Q: The target is the quinol monooxygenase YgiN from Kribbella, and the binder is a nanobody.

Target sequence: MSVLMTLRVTGDPTAIEKMGADNGALFKGVIADASSRGLISHHFYGSETEVLVVDEWPDEAAFQAFFESSGPQIEQIMSAAGVTAQPAVEFWRPLEVGDEVG

Starting nanobody: EVQLVESGGGVVQPGGSLRLSCAASGFTDTNRAMYWYRQAAGIERELIASIYPDGTTYYVDSVKGRFTISRDNSENTMYLQMNSLRAEDTGLYYCARGRPPLSLDGSSPNRPFIYWGQGTLVTVSS

Modelled complex:
Amino acid sequence: MSVLMTLRVTGDPTAIEKMGADNGALFKGVIADASSRGLISHHFYGSETEVLVVDEWPDEAAFQAFFESSGPQIEQIMSAAGVTAQPAVEFWRPLEVGDEVG
Amino acid sequence: EVQLVESGGGVVQPGGSLRLSCAASGFTDTNRAMYWYRQAAGIERELIASIYPDGTTYYVDSVKGRFTISRDNSENTMYLQMNSLRAEDTGLYYCARGRPPLSLDGSSPNRPFIYWGQGTLVTVSS
Repeated sequence: MSVLMTLRVTGDPTAIEKMGADNGALFKGVIADASSRGLISHHFYGSETEVLVVDEWPDEAAFQAFFESSGPQIEQIMSAAGVTAQPAVEFWRPLEVGDEVG
Repeated sequence: EVQLVESGGGVVQPGGSLRLSCAASGFTDTNRAMYWYRQAAGIERELIASIYPDGTTYYVDSVKGRFTISRDNSENTMYLQMNSLRAEDTGLYYCARGRPPLSLDGSSPNRPFIYWGQGTLVTVSS
């Protein structure tokens, strides 16, 4: 059974988008590492003042291994976007409600 | 049962040096990423330095060149050497590390992703 991971930081969503546009190879490398460890899905979302990452992983341990192996690159991305605060990382189990769309 | 204990904080003059220590106990693994955060009054804890299992380090720009993170895995201890201290370095310094793996039974969504020490105070004042 997979898990959903949410990672939330205070930061500028526009800065993350710009970082992705300007540094595609860095992001691609991080995603290649994540994929090698079983990443199922990965999306960025933004509010006015926060960045939210929503991932699906086979389990929490897979995400943790990725987070440590690509740690320097992840911190490089966050620093370029002006983020230095602790990320709030949470894991969620899928619920079977029966109303899913998509 | 798991514990991170910081030490080495104190009062120093600008330009001075301090060495912080973080002793980890109760963890079943020994080679996880470890971090130093600091918290100045009225703001969130902010990452300042990291050390990863392969020995790679990371520093935020405000401390780069002045602070050095290191670890001694045989003593399960991490260090932060702080040189050329400035008034803006004043704050509560926290050691942190990633959670230990769950053994064979799967995961609990309620375990913290990061474990924290209690902090050690560094005051830089003339």

How does this design sit on the target?

A: All structures and binding effects here come from computer modelling, not measurement. Numbering runs sequentially along each chain, without an antibody scheme.

The nanobody's CDR1 and CDR2 lie along a helical stretch. Its Arg32 forms a salt bridge with target Glu68, while its Ser50 and Tyr52 hydrogen-bond to target Glu75. In CDR3, Arg99 pairs with target Glu60, and Phe113 rests on a largely hydrophobic patch of target Phe63, Gln64, Phe67, Val89 and Phe91. The framework meets a target loop at Thr84 and Gln86.

Q: What happens with the nanobody mutations Tyr58 to His, Ser107 to His and Phe113 to Trp?

A: Predicted binding is greatly reduced, so the starting design remains the current lead. Tyr58 ordinarily touches target Glu75 and Ser79, Phe113 occupies the hydrophobic patch, and Ser107 has no stable partner. The variant cannot be placed reliably. Tryptophan may be too bulky, but no single mutation can be blamed.

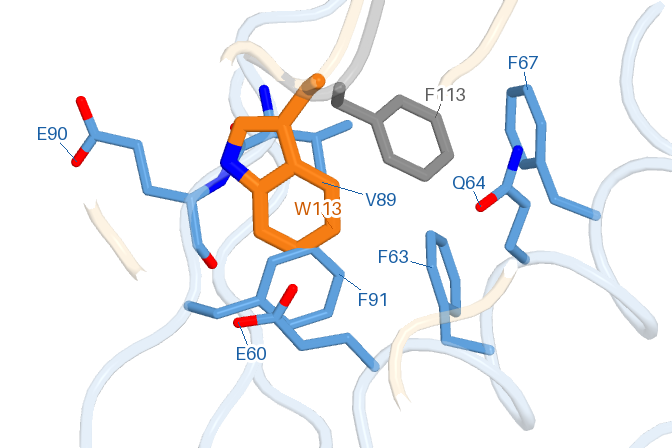
Phe113 to Trp, overlaid near target Phe63, Phe67, Val89 and Phe91, with the old side chain gray, the new one orange and target residues blue. Each close-up shows one of several predicted models, with close polar atoms joined by dashes; the text counts only contacts that most of the models share.

Q: What about Ile114 to Phe?

A: Predicted binding is improved, and this variant becomes the current lead. Isoleucine makes no lasting contact, whereas phenylalanine lies against target Phe67 and Pro87. The ring probably extends the hydrophobic contact made by the binder's Phe113.

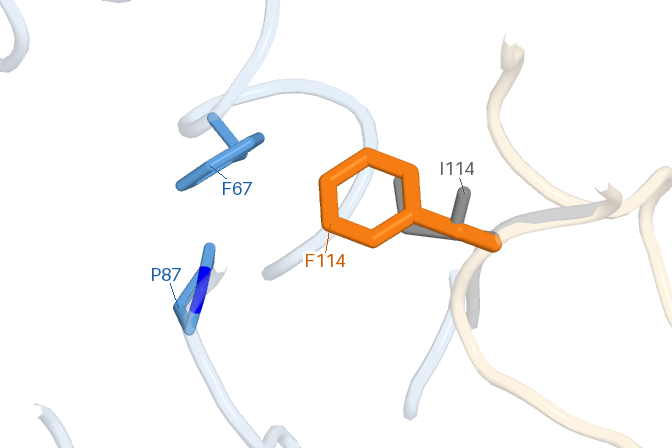
Ile114 to Phe, with target Phe67 and Pro87.

Q: And Tyr58 to Phe?

A: This improves predicted binding greatly and is carried forward. Removing the hydroxyl trades a hydrogen bond to target Ser79 for packing against it, while the ring stays on target Glu75. Binder Arg32 stops packing against target Gln64. A plain ring may be easier to bury here, though the contacts hardly explain so large a gain.

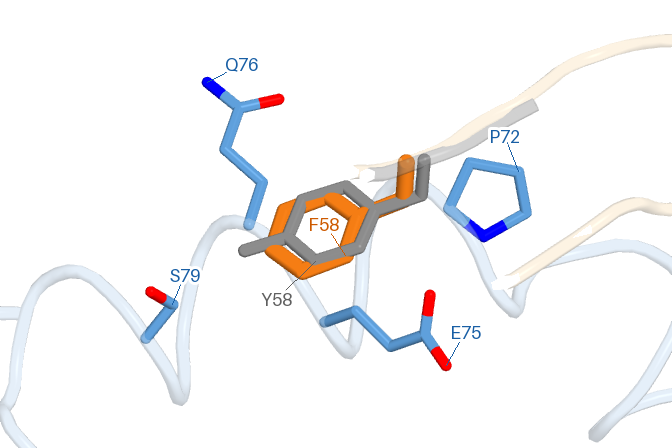
Tyr58 to Phe, with target Pro72, Glu75, Gln76 and Ser79.

Q: How do Gly98 to Leu, Ser103 to Pro and Asp105 to Arg fare?

A: Predicted binding is improved, and all three join the current lead. Where glycine only grazes target Gln64, Leu98 packs against both it and target Phe67. Position 103 still has no stable partner, and Arg105 newly brushes target Arg93. Binder Arg32 and Pro101 gain contacts with target Gln64, as does binder Ser107 with target Glu90. Leucine may fill a gap and proline may stiffen the loop, but their contributions cannot be separated.

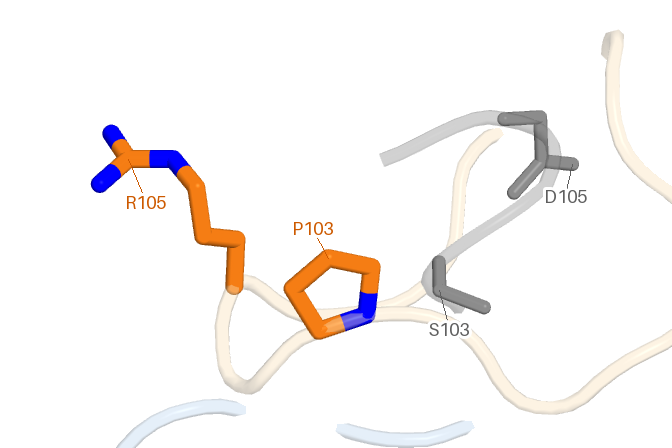
Asp105 to Arg and Ser103 to Pro, overlaid, with no target residue near enough to draw.

Q: What comes of Tyr52 to Lys, Leu104 to Trp and Ser107 to Arg?

A: Predicted binding is sharply reduced, and the variant is set aside. Tyr52 spans target Glu68, Gly71, Pro72 and Glu75, but lysine merely skims target Glu68 and Ser69 in a shifted pose. Trp104 gains contact with target Arg93, while Arg107 touches target Phe91 without serine's hydrogen bonds to it. Losing the tyrosine is a plausible cause, though not isolated here.

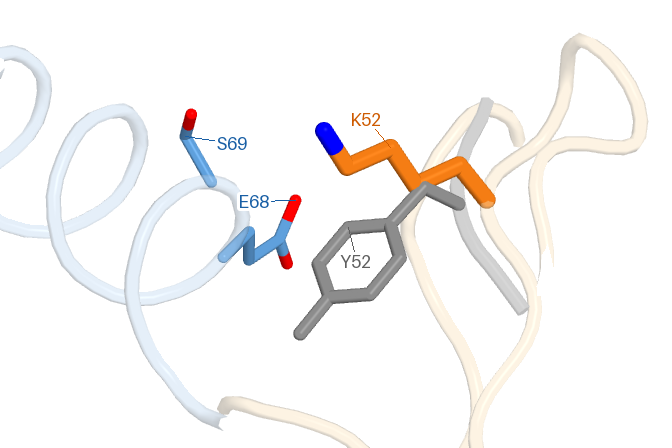
Tyr52 to Lys, overlaid near target Glu68 and Ser69.

Q: What does Arg99 to Ser do?

A: It leaves predicted binding essentially unchanged, and the current lead stands. The backbone hydrogen bond to target Gln64 survives, while the salt bridge to target Glu60 goes, along with some contacts of binder Ser107 and Phe113. Binder Arg111 takes over that salt bridge, which may compensate.

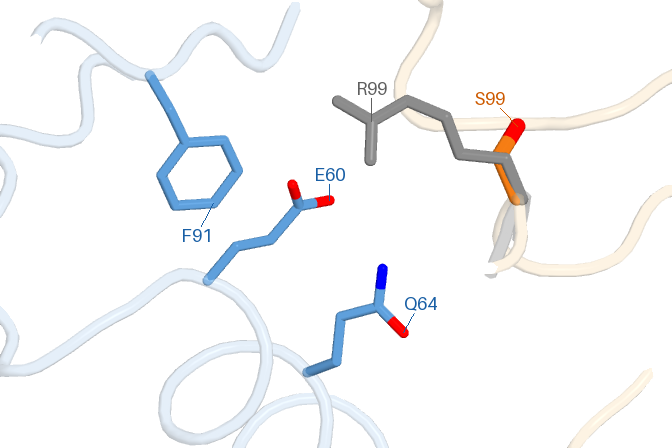
Arg99 to Ser, with target Glu60, Gln64 and Phe91.

Q: And Tyr52 to Glu, Leu104 to Phe and Ser107 to Glu?

A: Predicted binding is greatly reduced, so none is kept. There is no dependable pose from which to read contacts. Glutamates at 52 and 107 might be repelled by the old residues' acidic partners, target Glu68, Glu75 and Glu90.

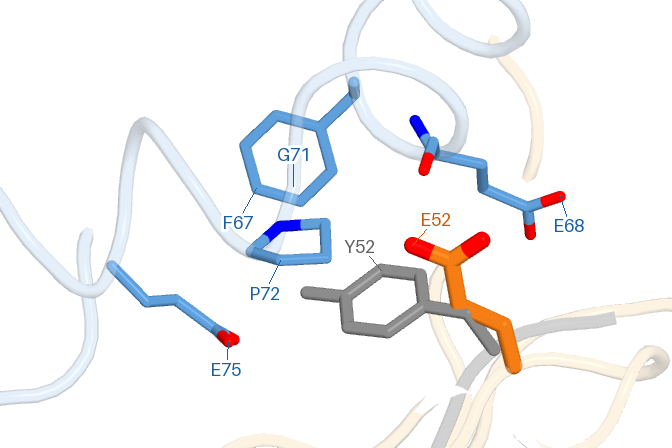
Tyr52 to Glu, overlaid near target Phe67, Glu68, Gly71, Pro72 and Glu75.

Q: What about Tyr52 to Phe alone?

A: Even this small change greatly reduces predicted binding, so tyrosine stays. The hydrogen bond to target Glu75 disappears, the pose shifts, and the ring settles on target Glu68 and Ser69. Binder Arg32 and Ala33 also lose their respective hydrogen bonds to target Gln64 and Glu68. Unlike the hydroxyl at position 58, this one appears to hold the binder in register.

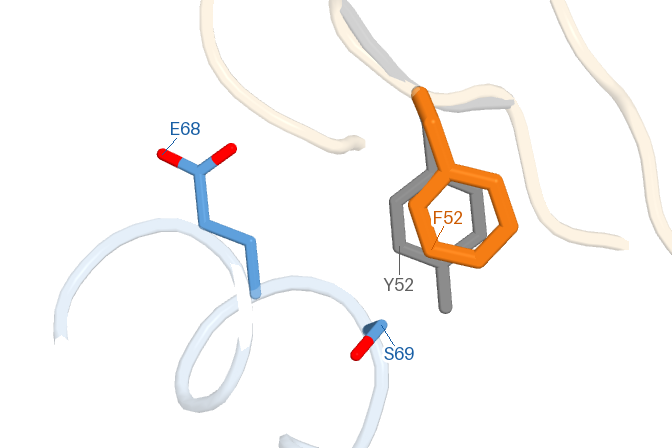
Tyr52 to Phe, overlaid near target Glu68 and Ser69.

Q: How about Arg32 to Tyr, Tyr52 to Leu and Phe58 to Tyr?

A: The current lead holds, as predicted binding is severely reduced. The nanobody sits differently: Tyr32 only grazes target Glu68, with no salt bridge, Leu52 meets target Ser69 instead of tyrosine's partners, and position 58 leaves target Glu75 and Gln76. Each mutation could contribute.

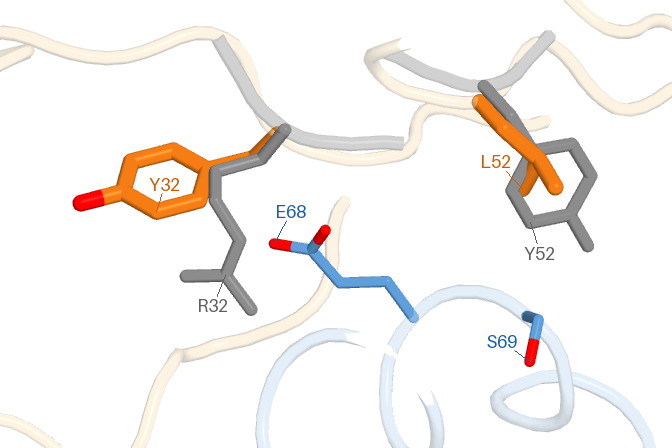
Tyr52 to Leu and Arg32 to Tyr, overlaid near target Glu68 and Ser69.

Q: What follows from Arg99 to Lys, Leu104 to Val and Ser107 to Leu?

A: Predicted binding is about the same, and the variant is not adopted. Val104 reaches target Met1, Val3 and Arg93. Leu107 exchanges serine's hydrogen bonds for packing on target Val3, Phe91 and Trp92, and binder Arg111 again replaces position 99 opposite target Glu60. The new contacts may simply offset the lost ones.

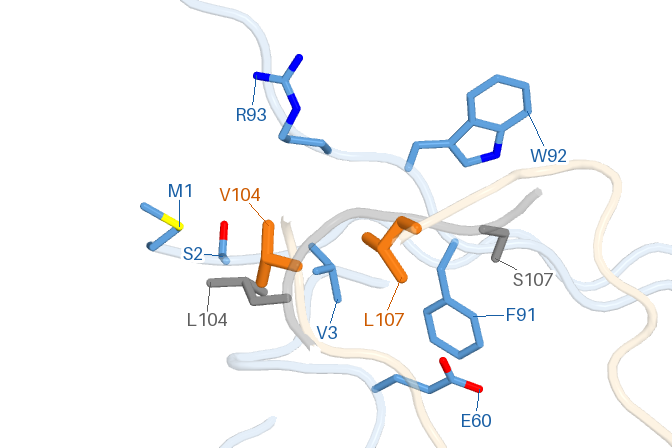
Ser107 to Leu and Leu104 to Val, overlaid near target Met1, Val3, Phe91, Trp92 and Arg93.

Q: And Pro53 to Asn, Leu98 to Gln and Pro101 to Leu?

A: Together they reduce predicted binding and are dropped. Position 53 brushes target Glu68 either way. Gln98 hydrogen-bonds to target Gln64 but lacks leucine's contact with target Phe67, while Leu101 keeps target Ala61 and Gln64 but loses Glu60. Poorer hydrophobic packing at 98 is one possible reason.

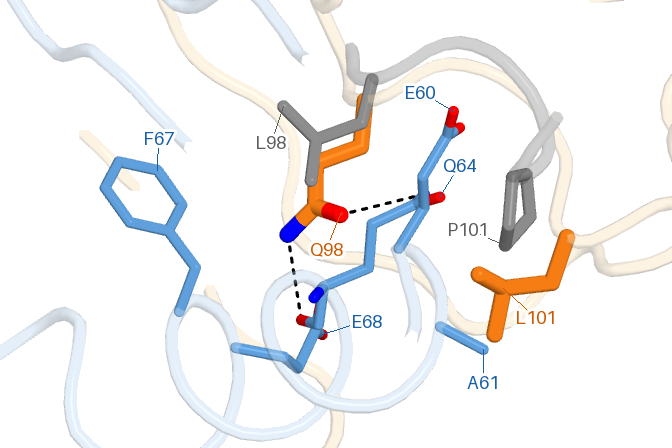
Leu98 to Gln and Pro101 to Leu, with target Glu60, Ala61, Gln64, Phe67 and Glu68.

Q: What is the effect of Pro101 to Ala?

A: Predicted binding is practically unchanged, so proline stays. Of proline's target partners, Glu60, Ala61 and Gln64, alanine retains only Ala61, and binder Ser107 loses some contact too. Those interactions seem to contribute little.

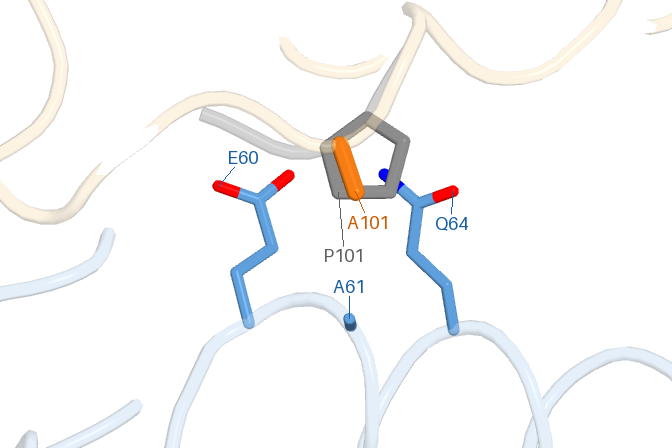
Pro101 to Ala, with target Glu60, Ala61 and Gln64.

Q: What about Arg99 to Leu, Gly106 to Ala and Phe113 to Ser?

A: Predicted binding is reduced, leaving the current lead in place. Ser113 touches target Val89 and hydrogen-bonds to its backbone, but gives up the rest of the hydrophobic patch. Ala106 loses glycine's faint contacts, and binder Arg111 again takes over at target Glu60. Since other variants tolerate changes at 99, the missing ring is the likeliest cause, though not isolated.

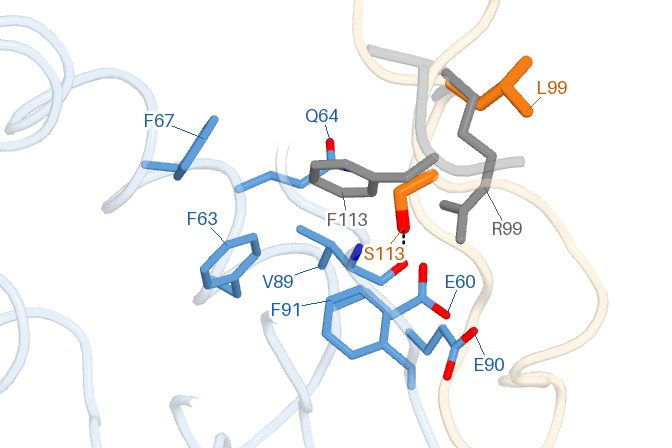
Phe113 to Ser and Arg99 to Leu, with target Glu60, Phe63, Gln64, Phe67, Val89 and Phe91.

Q: How does Leu104 to Trp fare alone?

A: There is little change in predicted binding, and leucine is retained. Neither side chain holds a stable contact. This suggests that the earlier loss in the variant containing Trp104 owes more to its mutations at 52 or 107.

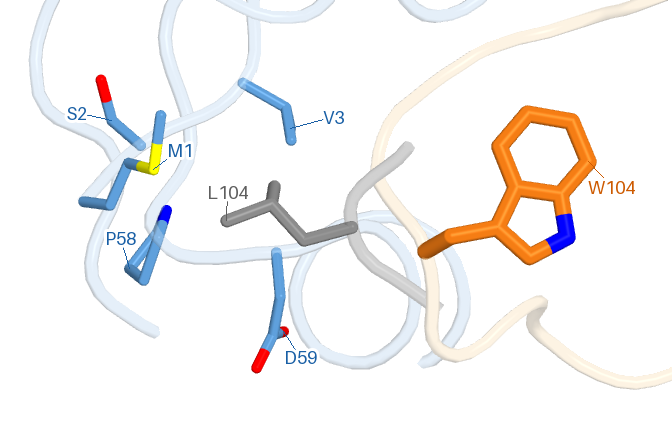
Leu104 to Trp, with target Met1, Ser2, Val3, Pro58 and Asp59.

Q: And Pro101 to Trp?

A: Predicted binding stays roughly level, so the current lead is kept. Tryptophan remains on target Gln64 and trades target Glu60 and Ala61 for Ala65, while binder Arg32 and Leu98 lose contacts with that glutamine. The position apparently accommodates both small and large side chains.

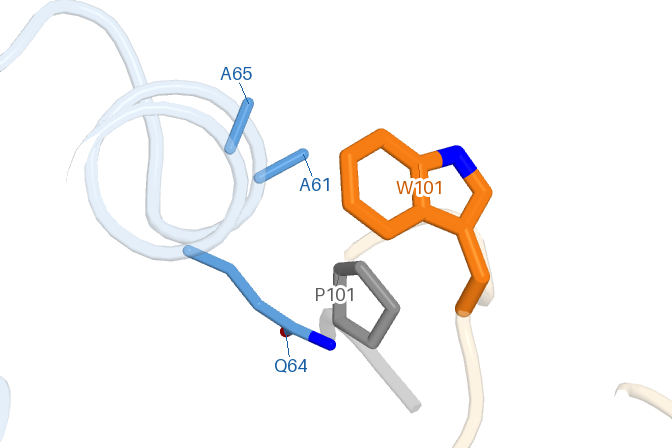
Pro101 to Trp, overlaid near target Ala61, Gln64 and Ala65.

Q: What happens with Tyr35 to His?

A: Predicted binding is greatly reduced, and the mutation is discarded. Tyr35 only lightly touches target Phe67 and Glu75, and the variant has no reliable pose, so contacts do not explain the loss. The tyrosine may support neighboring binder residues.

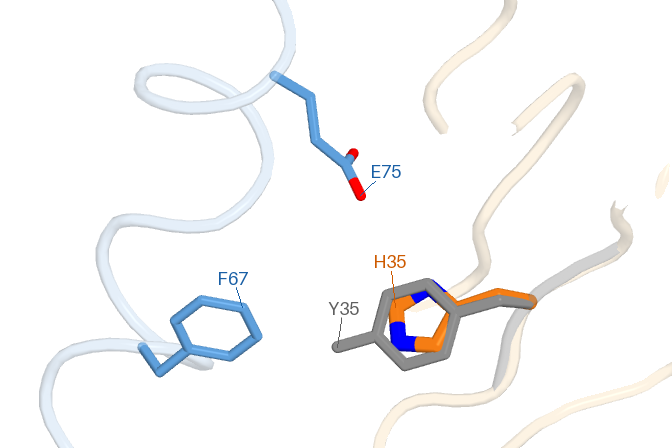
Tyr35 to His, overlaid near target Phe67 and Glu75.

Q: Which design ranks best overall?

A: It combines Tyr58 to Phe, Gly98 to Leu, Ser103 to Pro, Asp105 to Arg and Ile114 to Phe. Its predicted binding is greatly improved over the start, with a confidently modelled interface.

Its sequence: EVQLVESGGGVVQPGGSLRLSCAASGFTDTNRAMYWYRQAAGIERELIASIYPDGTTFYVDSVKGRFTISRDNSENTMYLQMNSLRAEDTGLYYCARLRPPLPLRGSSPNRPFFYWGQGTLVTVSS

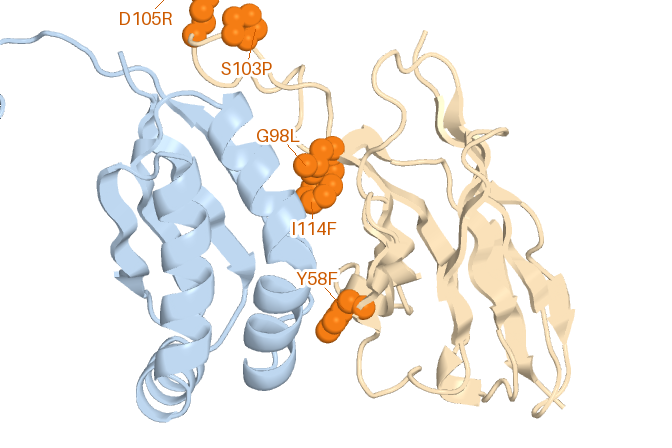
The whole complex, with the target pale blue, the binder pale orange and side chains that differ from the start as orange spheres.

Q: What does this target want from a binder?

A: The predictions favor hydrophobic cover around target Phe67, from binder Phe113, Phe114 and probably Leu98. Near target Glu75, they favor tyrosine at binder position 52, with its hydrogen-bonding hydroxyl, but phenylalanine at 58. They also favor keeping binder Tyr35 and, less certainly, Arg32 opposite target Glu68. Binder positions 99, 101 and 104 tolerate several side chains without gain. The changes to avoid, on these predictions, are replacing Tyr52, putting histidine at 35 and, more tentatively, placing polar residues at 98 or 113.